A nanobody on a YCII-related domain protein: what each mutation does at the interface

The surface in question is a helical patch rich in alanine and methionine, with an acidic residue at one end and arginines at the other. The target is a YCII-related domain-containing protein from an unclassified Novosphingobium, and the binder is a nanobody (VHH) that covers the patch with its three CDR loops. All structures and verdicts below come from computation, with interface scores standing in for experiments nobody has run. Numbering simply runs along each chain as shown.

Target: MGKYVMVVQSAAVPGKEAEYRDWYDAVHFHEICAIPGITGGRRLEPTGVAMGGDGPQSLVLYEIEADDPGAVMAEMAARSADGRITRSEFMDRSQSKLWIYADREMEG
Starting nanobody: QVQLQESGGGVVGPGGSLRLACAFSGRGFVVVAAAWFRQTPGEERDFVAAINYTGTKISYGDFVEGRFTITRDNAKNTVNLQMNFLKPEDTADYYCAALAFYKFDSGEDYWGQGTQVTVSS

The predicted pose of the binder on its target:
């Protein structure tokens, strides 16, 4: 059983930011958190404080506890295919990116 | 892009065995399901076997009759087809197929080039 973080960057279609936020908060976040192995998440927004360029419009960190984080990713894709994870016309799909990272063990 | 490469085809006598392998290459995807199909010249592709990511859902075409076994190794990004008790009727080009997602809501089908299996009578 390992611990991971799924990092999701996304953005709204220009001009649909409020609709995208509301849909994500009310629907999408909870659909993702229902996937076996996802134990919670944090929805994050940029503060405007940055170095080296702007960050993504939307960032979500989902906590994962699983033997194989690939299985979490595969289940998410399967649920999107069968409709248990809904699509939104307010999401700019060209800006969507998603990675899974593991903790790096450090002393401290 | 996902690329699929089959291997393990060849010539065997009736009753023989072959093990086909399909290797997935590329980055940034998840293969949610993989399958084997076969085709003889002038015919449509016949379904042979399919397996999901975790190996918990497996199906076989009726003609398999318990002779073939599909397995999957996610660490190696491979899907294998163990074929036992081969018959001349099993002679065909065997193709690997994959349902792959680069984004969680956008799955696409990918196909390999095929590997020939010939069962000599």
């Amino acid at each position: 059983m390992g611990k991971y973080v799924m990092v999701v960057q996304s953005a709204a279609v220009p001009g649909k930011e409020a609709e995208y936020r509301d849909w994500y908060d009310a629907v999408h976040f909870h659909e993702i958190c229902a996937i076996p192995g996802i134990t919670g998440g944090r929805r994050l927004e940029p503060t405007g404080v940055a170095m080296g360029g702007d960050g993504p419009q939307s960032l979500v960190l989902y906590e994962i506890e699983a033997d194989d984080p690939g299985a979490v990713m595969a289940e998410m894709a399967a649920r999107s295919a069968d409709g248990r994870i809904t699509r939104s016309e307010f999401m700019d799909r060209s800006q969507s990116k998603l990675w899974i990272y593991a903790d790096r063990e450090m002393e401290g | 892009q996902v690329q699929l490469q089959e291997s393990g085809g060849g010539v065997v006598g009736p009753g023989g065995s072959l093990r086909l392998a399909c290797a997935f290459s590329g980055r940034g995807f998840v293969v949610v399901a993989a399958a084997w199909f076969r085709q003889t010249p002038g015919e449509e592709r016949d379904f042979v076997a399919a397996i999901n990511y975790t190996g918990t859902k497996i199906s076989y075409g009726d003609f398999v009759e318990g002779r073939f076994t599909i397995t999957r190794d996610n660490a190696k990004n491979t899907v294998n087809l163990q074929m036992n008790f081969l018959k001349p009727e099993d002679t065909a080009d065997y193709y690997c197929a994959a349902l792959a997602f680069y984004k969680f809501d956008s799955g696409e089908d990918y196909w390999g080039q095929g590997t020939q299996v010939t069962v000599s009578s």

On the target, the helical part of the site includes G70, A71, M73, A74, M76, A77 and S80, with H28 alongside. D68 sits at the acidic end, and R87 and R93 form the basic side. On the nanobody, CDR1 places V30 on M73 and A74, and V32 on A74. In CDR2, Y53 hydrogen-bonds to D68 and lies against D68, G70, A71 and A74. CDR3 does the rest: F101 touches A77, F104 sits among H28, M76 and S80, K103 hydrogen-bonds to the backbone of R93, and D105 pairs its charge with R93 while its backbone hydrogen-bonds to R87. This is the first parent. Each mutant below is compared with the parent of the moment.

Start with Y53H, in CDR2. This mutant is predicted to be strongly deleterious, so the parent stays as it is. Y53 combines a hydrogen bond to D68 with broad contact over G70, A71 and A74. With histidine there, the model no longer settles on a trustworthy way to dock the two proteins, so there are no new contacts to read. A likely reason is that histidine's smaller, more polar ring covers the alanine surface less well.

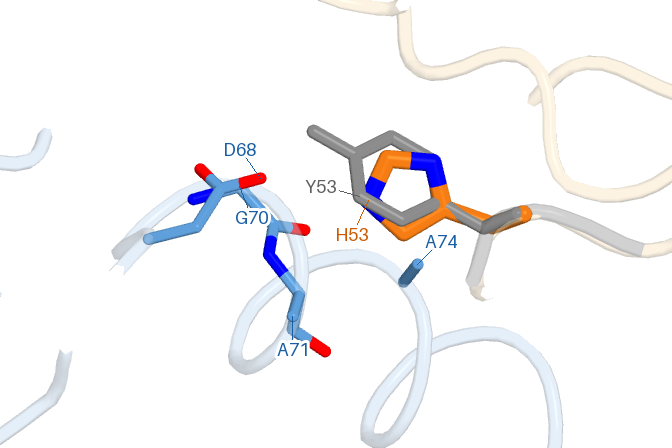
Close-up of Y53H laid onto the parent's pose, with the old side chain gray, the new one orange and target residues D68, G70, A71 and A74 blue. Dashes in these pictures mark polar contacts in a single prediction; the discussion ignores those that don't recur across predictions.

Next is F104W, in the middle of CDR3. It is predicted to be beneficial, and it becomes the new parent. F104 already touches the target's H28, M76 and S80. W104 keeps all three and adds I85 and M91. The simplest inference is size: tryptophan is a larger aromatic than phenylalanine, and here the extra surface meets two more hydrophobic side chains.

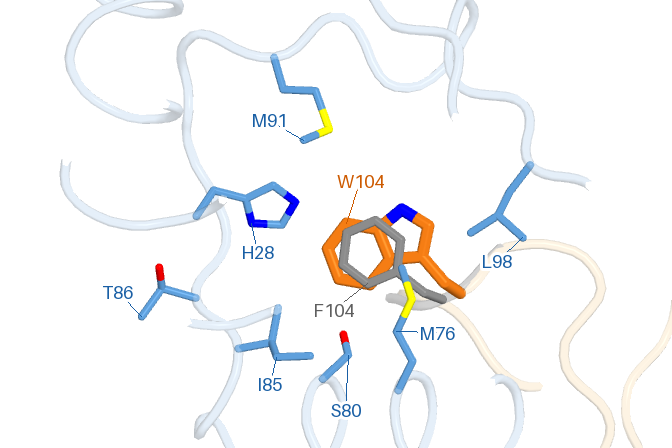
Close-up of F104W, showing target residues H28, M76, S80, I85, T86, M91 and L98.

W104Y tests the same position with a different aromatic. It scores far below the parent and is dropped. W104 spans H28, M76, S80, I85 and M91, whereas the tyrosine version yields no docking the model trusts. Tyrosine is smaller than tryptophan and carries a polar hydroxyl, which probably suits a pocket lined with methionine and isoleucine less well.

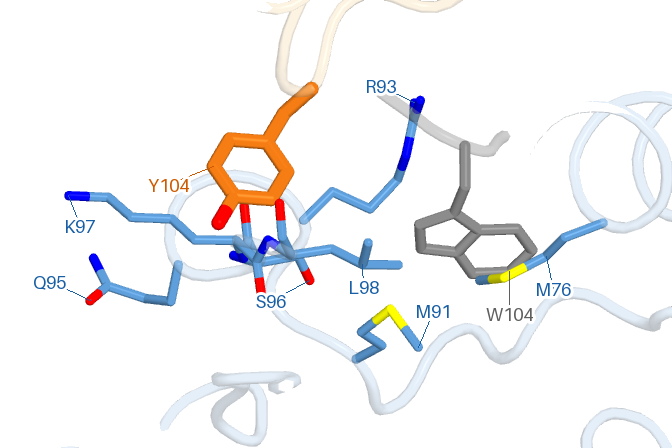
Close-up of W104Y laid onto the parent's pose, showing target residues M76, M91, R93, Q95, S96, K97 and L98.

S106N sits two residues further along CDR3. This mutant is predicted to be deleterious, by a plain rather than a large margin, and the parent is kept. S106 only grazes R87 and R93 on the target, and N106 holds no lasting contact with either. Losing such a light touch doesn't obviously account for the drop, so the cause stays open.

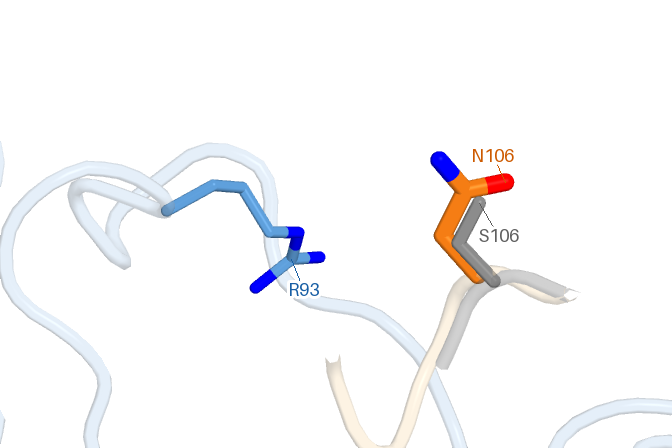
Close-up of S106N, showing target residue R93.

F101Y, at the start of the CDR3 contact region, is predicted to be neutral, and the parent carries on unchanged. F101 rests on A77 of the target helix, and Y101 does the same. The two side chains differ by one hydroxyl, which finds no new partner in the model, so a level score is about what the contacts suggest.

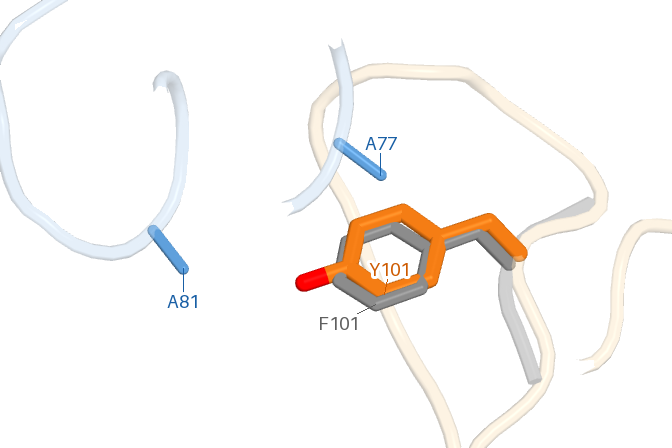
Close-up of F101Y, showing target residues A77 and A81.

Back in CDR2, Y53R puts a positive charge near the target's D68. The prediction is strongly deleterious, and the mutation is not kept. On paper, arginine could pair with that aspartate, but the model finds no reliable placement for the complex. The inference is that an attractive charge doesn't make up for the lost tyrosine ring, which also covers G70, A71 and A74.

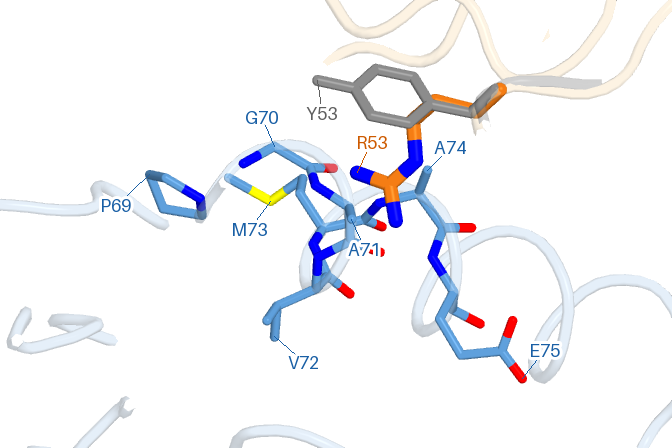
Close-up of Y53R laid onto the parent's pose, showing target residues P69, G70, A71, V72, M73, A74 and E75.

D105G strips the side chain from a CDR3 residue that faces the target's arginines. It scores far below the parent, which therefore stands. In the parent, D105 forms a salt bridge with R93, and its backbone hydrogen-bonds to R87. Glycine has no side chain to offer R93, and the model loses confidence in the whole arrangement. Glycine's added flexibility may also matter, though the contacts can't show that.

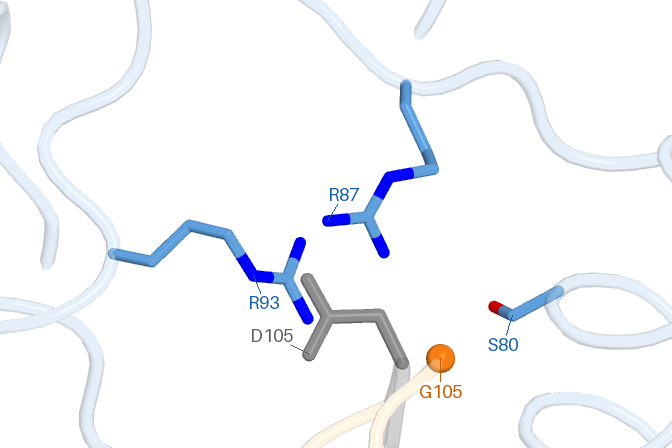
Close-up of D105G, showing target residues S80, R87 and R93.

F101W enlarges the ring that rests on A77. This one is predicted to be strongly deleterious, and the parent is retained. W101 still touches A77, so the direct contact survives. The changes are next door: W104 lets go of S80 and I85 and picks up L98, while K103 loses its hydrogen bond to the backbone of R93. It looks as though the bulkier ring disturbs its CDR3 neighbors.

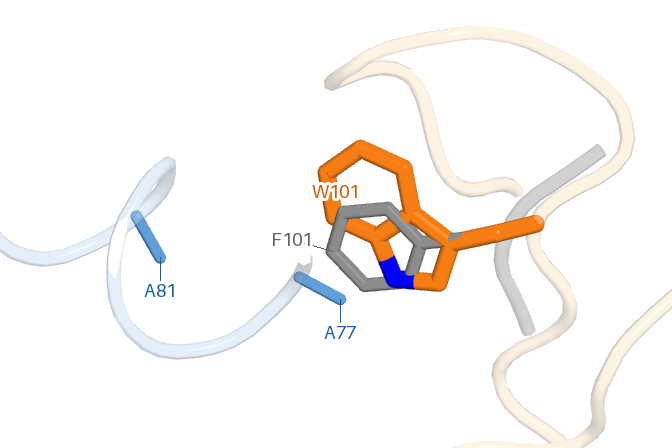
Close-up of F101W, showing target residues A77 and A81.

V32S swaps a small hydrophobic CDR1 residue for a small polar one. The mutant lands far below the parent in predicted binding and goes no further. V32 sits against the target's A74, and with serine in its place the modelled complex loses its dependable pose. Serine brings a polar hydroxyl to a contact that is purely hydrophobic in the parent, which is a plausible reason for the fall.

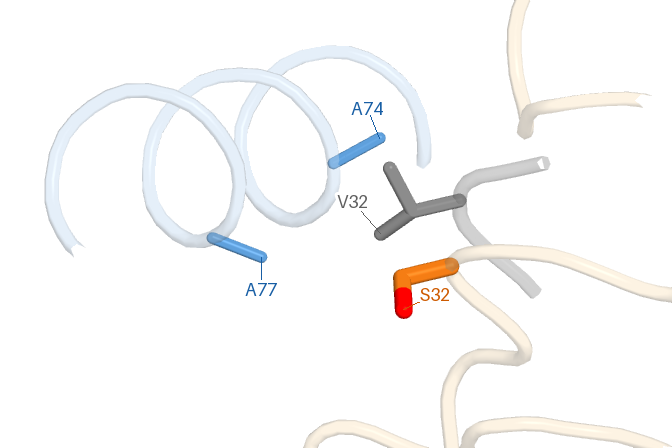
Close-up of V32S, showing target residues A74 and A77.

Y53V keeps hydrophobic character in CDR2 but gives up the aromatic ring. It is predicted to be strongly deleterious, so Y53 remains. Valine has no side-chain group that could replace the hydrogen bond to D68, and it is much too small to cover D68, G70, A71 and A74 as tyrosine does. The model offers no pose worth reading contacts from.

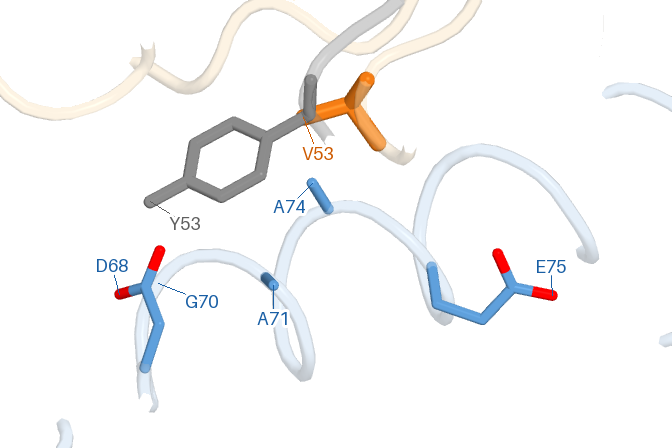
Close-up of Y53V, showing target residues D68, G70, A71, A74 and E75.

T54F tries an aromatic one position along. Its score falls far below the parent's, and T54 is kept. In the parent, T54 makes only marginal contact with the target's A71, so there is little to lose directly. Even so, F54 leaves the model without a convincing complex. One possibility is that a bulky ring has no room here, beside the already busy Y53.

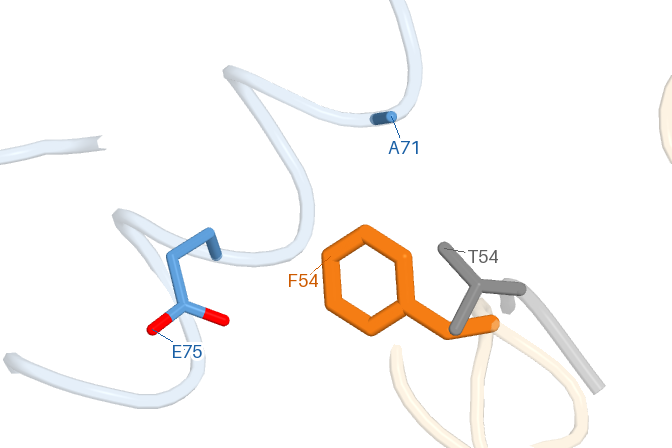
Close-up of T54F, showing target residues A71 and E75.

D105L replaces the acid with a medium-sized hydrophobic side chain. The prediction is strongly deleterious, and the parent survives. The backbone hydrogen bond to R87 remains, and L105 makes contact with S80 and R93, but the salt bridge to R93 is gone. Elsewhere V32 comes off A74, and K103 loses its hydrogen bond to the backbone of R93. Leucine's contacts apparently don't repay those losses.

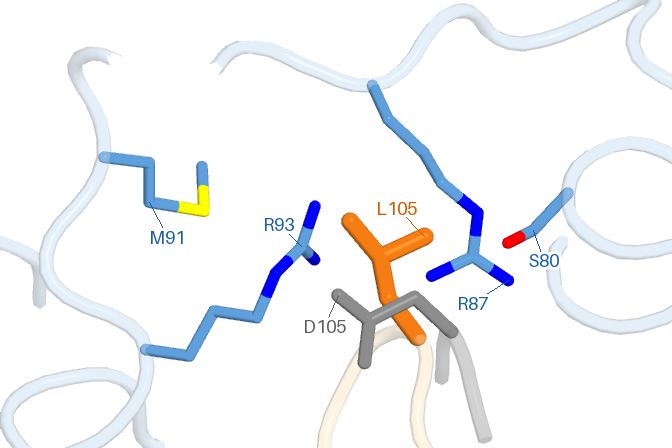
Close-up of D105L, showing target residues S80, R87, M91 and R93.

D105K reverses the charge at the same position. It, too, is predicted to be strongly deleterious and is set aside. D105 attracts the target's R93, whereas lysine is positive and would face R87 and R93 with the same sign. Repulsion is the natural inference, and the model finds no stable answer for how the partners fit together.

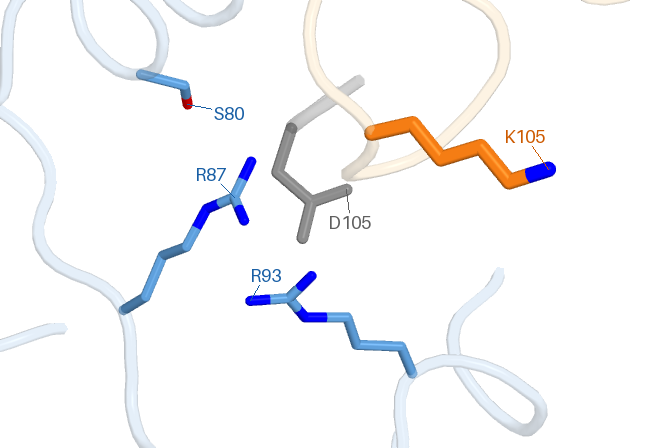
Close-up of D105K, showing target residues S80, R87 and R93.

Y53D brings an acid to the CDR2 position that meets D68. The mutant scores far below the parent, and tyrosine stays. Y53 hydrogen-bonds to D68 and covers the neighboring helix, while D53 would set one negative charge near another and has no ring to lay on G70, A71 and A74. The predicted complex doesn't hold together well enough to list contacts.

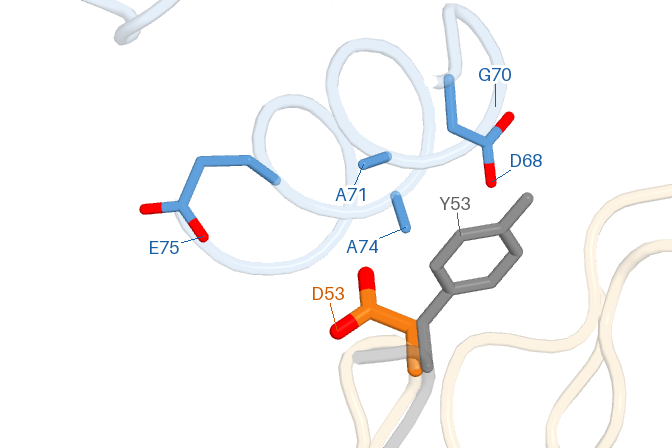
Close-up of Y53D laid onto the parent's pose, showing target residues D68, G70, A71, A74 and E75.

V30F enlarges the outer CDR1 contact. It is predicted to be neutral, so the parent is not replaced. V30 touches M73 and A74, and F30 keeps both while reaching G70. K103 also gains a hydrogen bond to the backbone of S96, but V32 loses its contact with A74. The gains and the loss may roughly cancel.

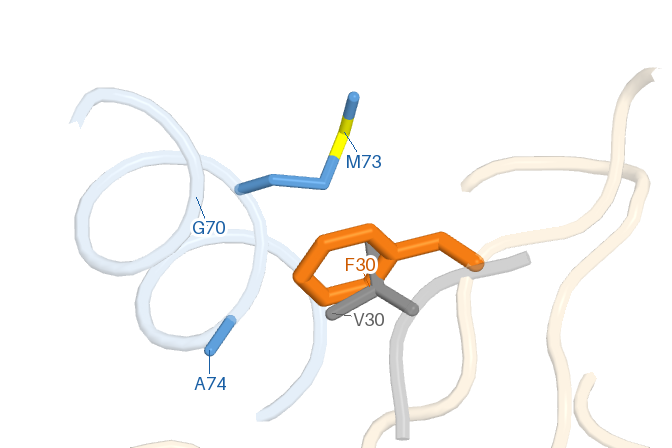
Close-up of V30F, showing target residues G70, M73 and A74.

Y53S keeps a hydroxyl in CDR2 but removes the aromatic ring. This is predicted to be strongly deleterious, and the parent keeps its tyrosine. Serine can hydrogen-bond in principle, but it is far too short to replace the contact Y53 makes with D68, G70, A71 and A74. As modelled, the complex has no pose to rely on, which suggests that a hydroxyl without the ring isn't enough.

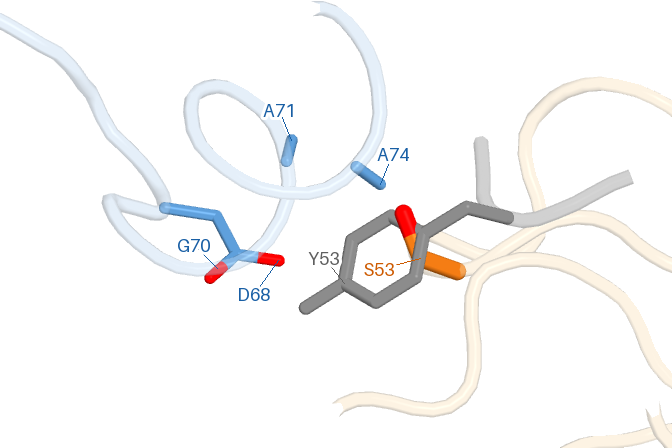
Close-up of Y53S, showing target residues D68, G70, A71 and A74.

V32W goes the other way from serine at the inner CDR1 position, toward a large aromatic. It scores far below the parent, and valine remains. V32 fits against A74 as a compact side chain. Tryptophan is hydrophobic too, so polarity can't be the problem this time. Its bulk is the likelier one, and the model gives no credible placement with it.

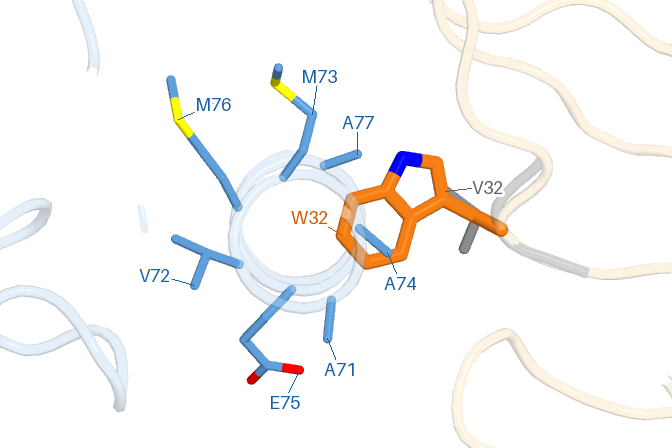
Close-up of V32W laid onto the parent's pose, showing target residues A71, V72, M73, A74, E75, M76 and A77.

D105W puts a large aromatic where the acid faces the arginines. The mutant is predicted to be beneficial and becomes the new parent. The salt bridge to R93 disappears, but the backbone hydrogen bond to R87 stays, and W105 now lies against R87, M91, R93 and S96. The neighboring W104 gains a backbone hydrogen bond to S80, while K103 loses its bond to the backbone of R93. The likely reason is that tryptophan's broad ring covers this mixed surface of arginine and methionine well enough to outweigh the lost charge pair.

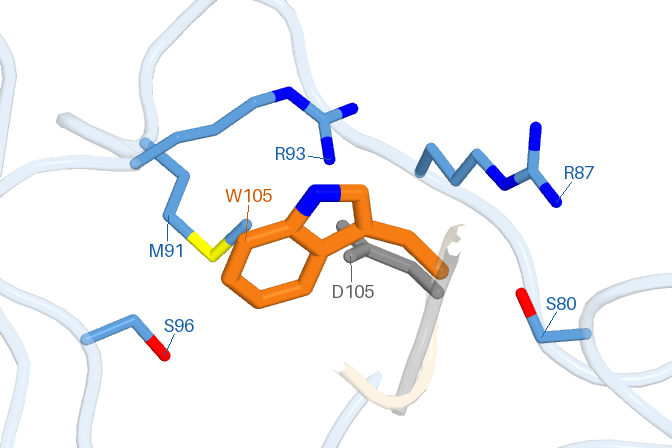
Close-up of D105W, showing target residues S80, R87, M91, R93 and S96.

That leaves F104W/D105W as the best design overall, predicted to score far above the starting nanobody. The model has moderate confidence in its interface.

Final nanobody: QVQLQESGGGVVGPGGSLRLACAFSGRGFVVVAAAWFRQTPGEERDFVAAINYTGTKISYGDFVEGRFTITRDNAKNTVNLQMNFLKPEDTADYYCAALAFYKWWSGEDYWGQGTQVTVSS

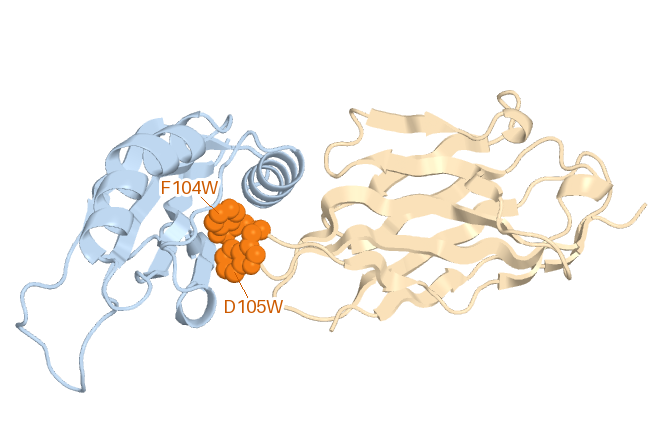
The whole final complex, with the target pale blue, the binder pale orange and the side chains that differ from the start shown as orange spheres.

So what does this target seem to want? The predictions favor a binder that lays aromatic and small hydrophobic side chains over the helix and treats the arginine side as a surface to cover, not only as a charge to pair.

Position 53 looks the least forgiving. Tyrosine supplies both a hydrogen bond to D68 and a ring over G70, A71 and A74. Histidine, arginine, valine, aspartate and serine are all predicted to be much worse, so neither charge, polarity nor greasiness alone replaces it.

At 104, the predictions favor tryptophan, which reaches I85 and M91 as well as H28, M76 and S80. Phenylalanine gives a workable but lower-scoring start, and tyrosine is best avoided.

At 105, tryptophan scores above aspartate, so the salt bridge to R93 can be given up if something large and flat takes over. It isn't freely disposable: glycine, leucine and lysine all score far below aspartate. D105W was tested only with W104 already in place, so how it would do beside F104 is unknown.

At 32, keep a small hydrophobic residue, since both serine and tryptophan are strongly disfavored. Position 30 is more relaxed, with valine and phenylalanine about level. At 101, phenylalanine and tyrosine are interchangeable in the predictions, but tryptophan appears to upset the rest of CDR3. Avoid phenylalanine at 54 and asparagine at 106, even though the native residues there hardly meet the target.

K103 is harder to judge. Its hydrogen bond to R93 is missing from the best design, but also from two poor mutants, and the residue itself was never changed. The broader lesson is that extra bulk pays only where the target has surface to receive it: it is predicted to help at 104 and 105, make no difference at 30, and hurt at 32, 54 and 101.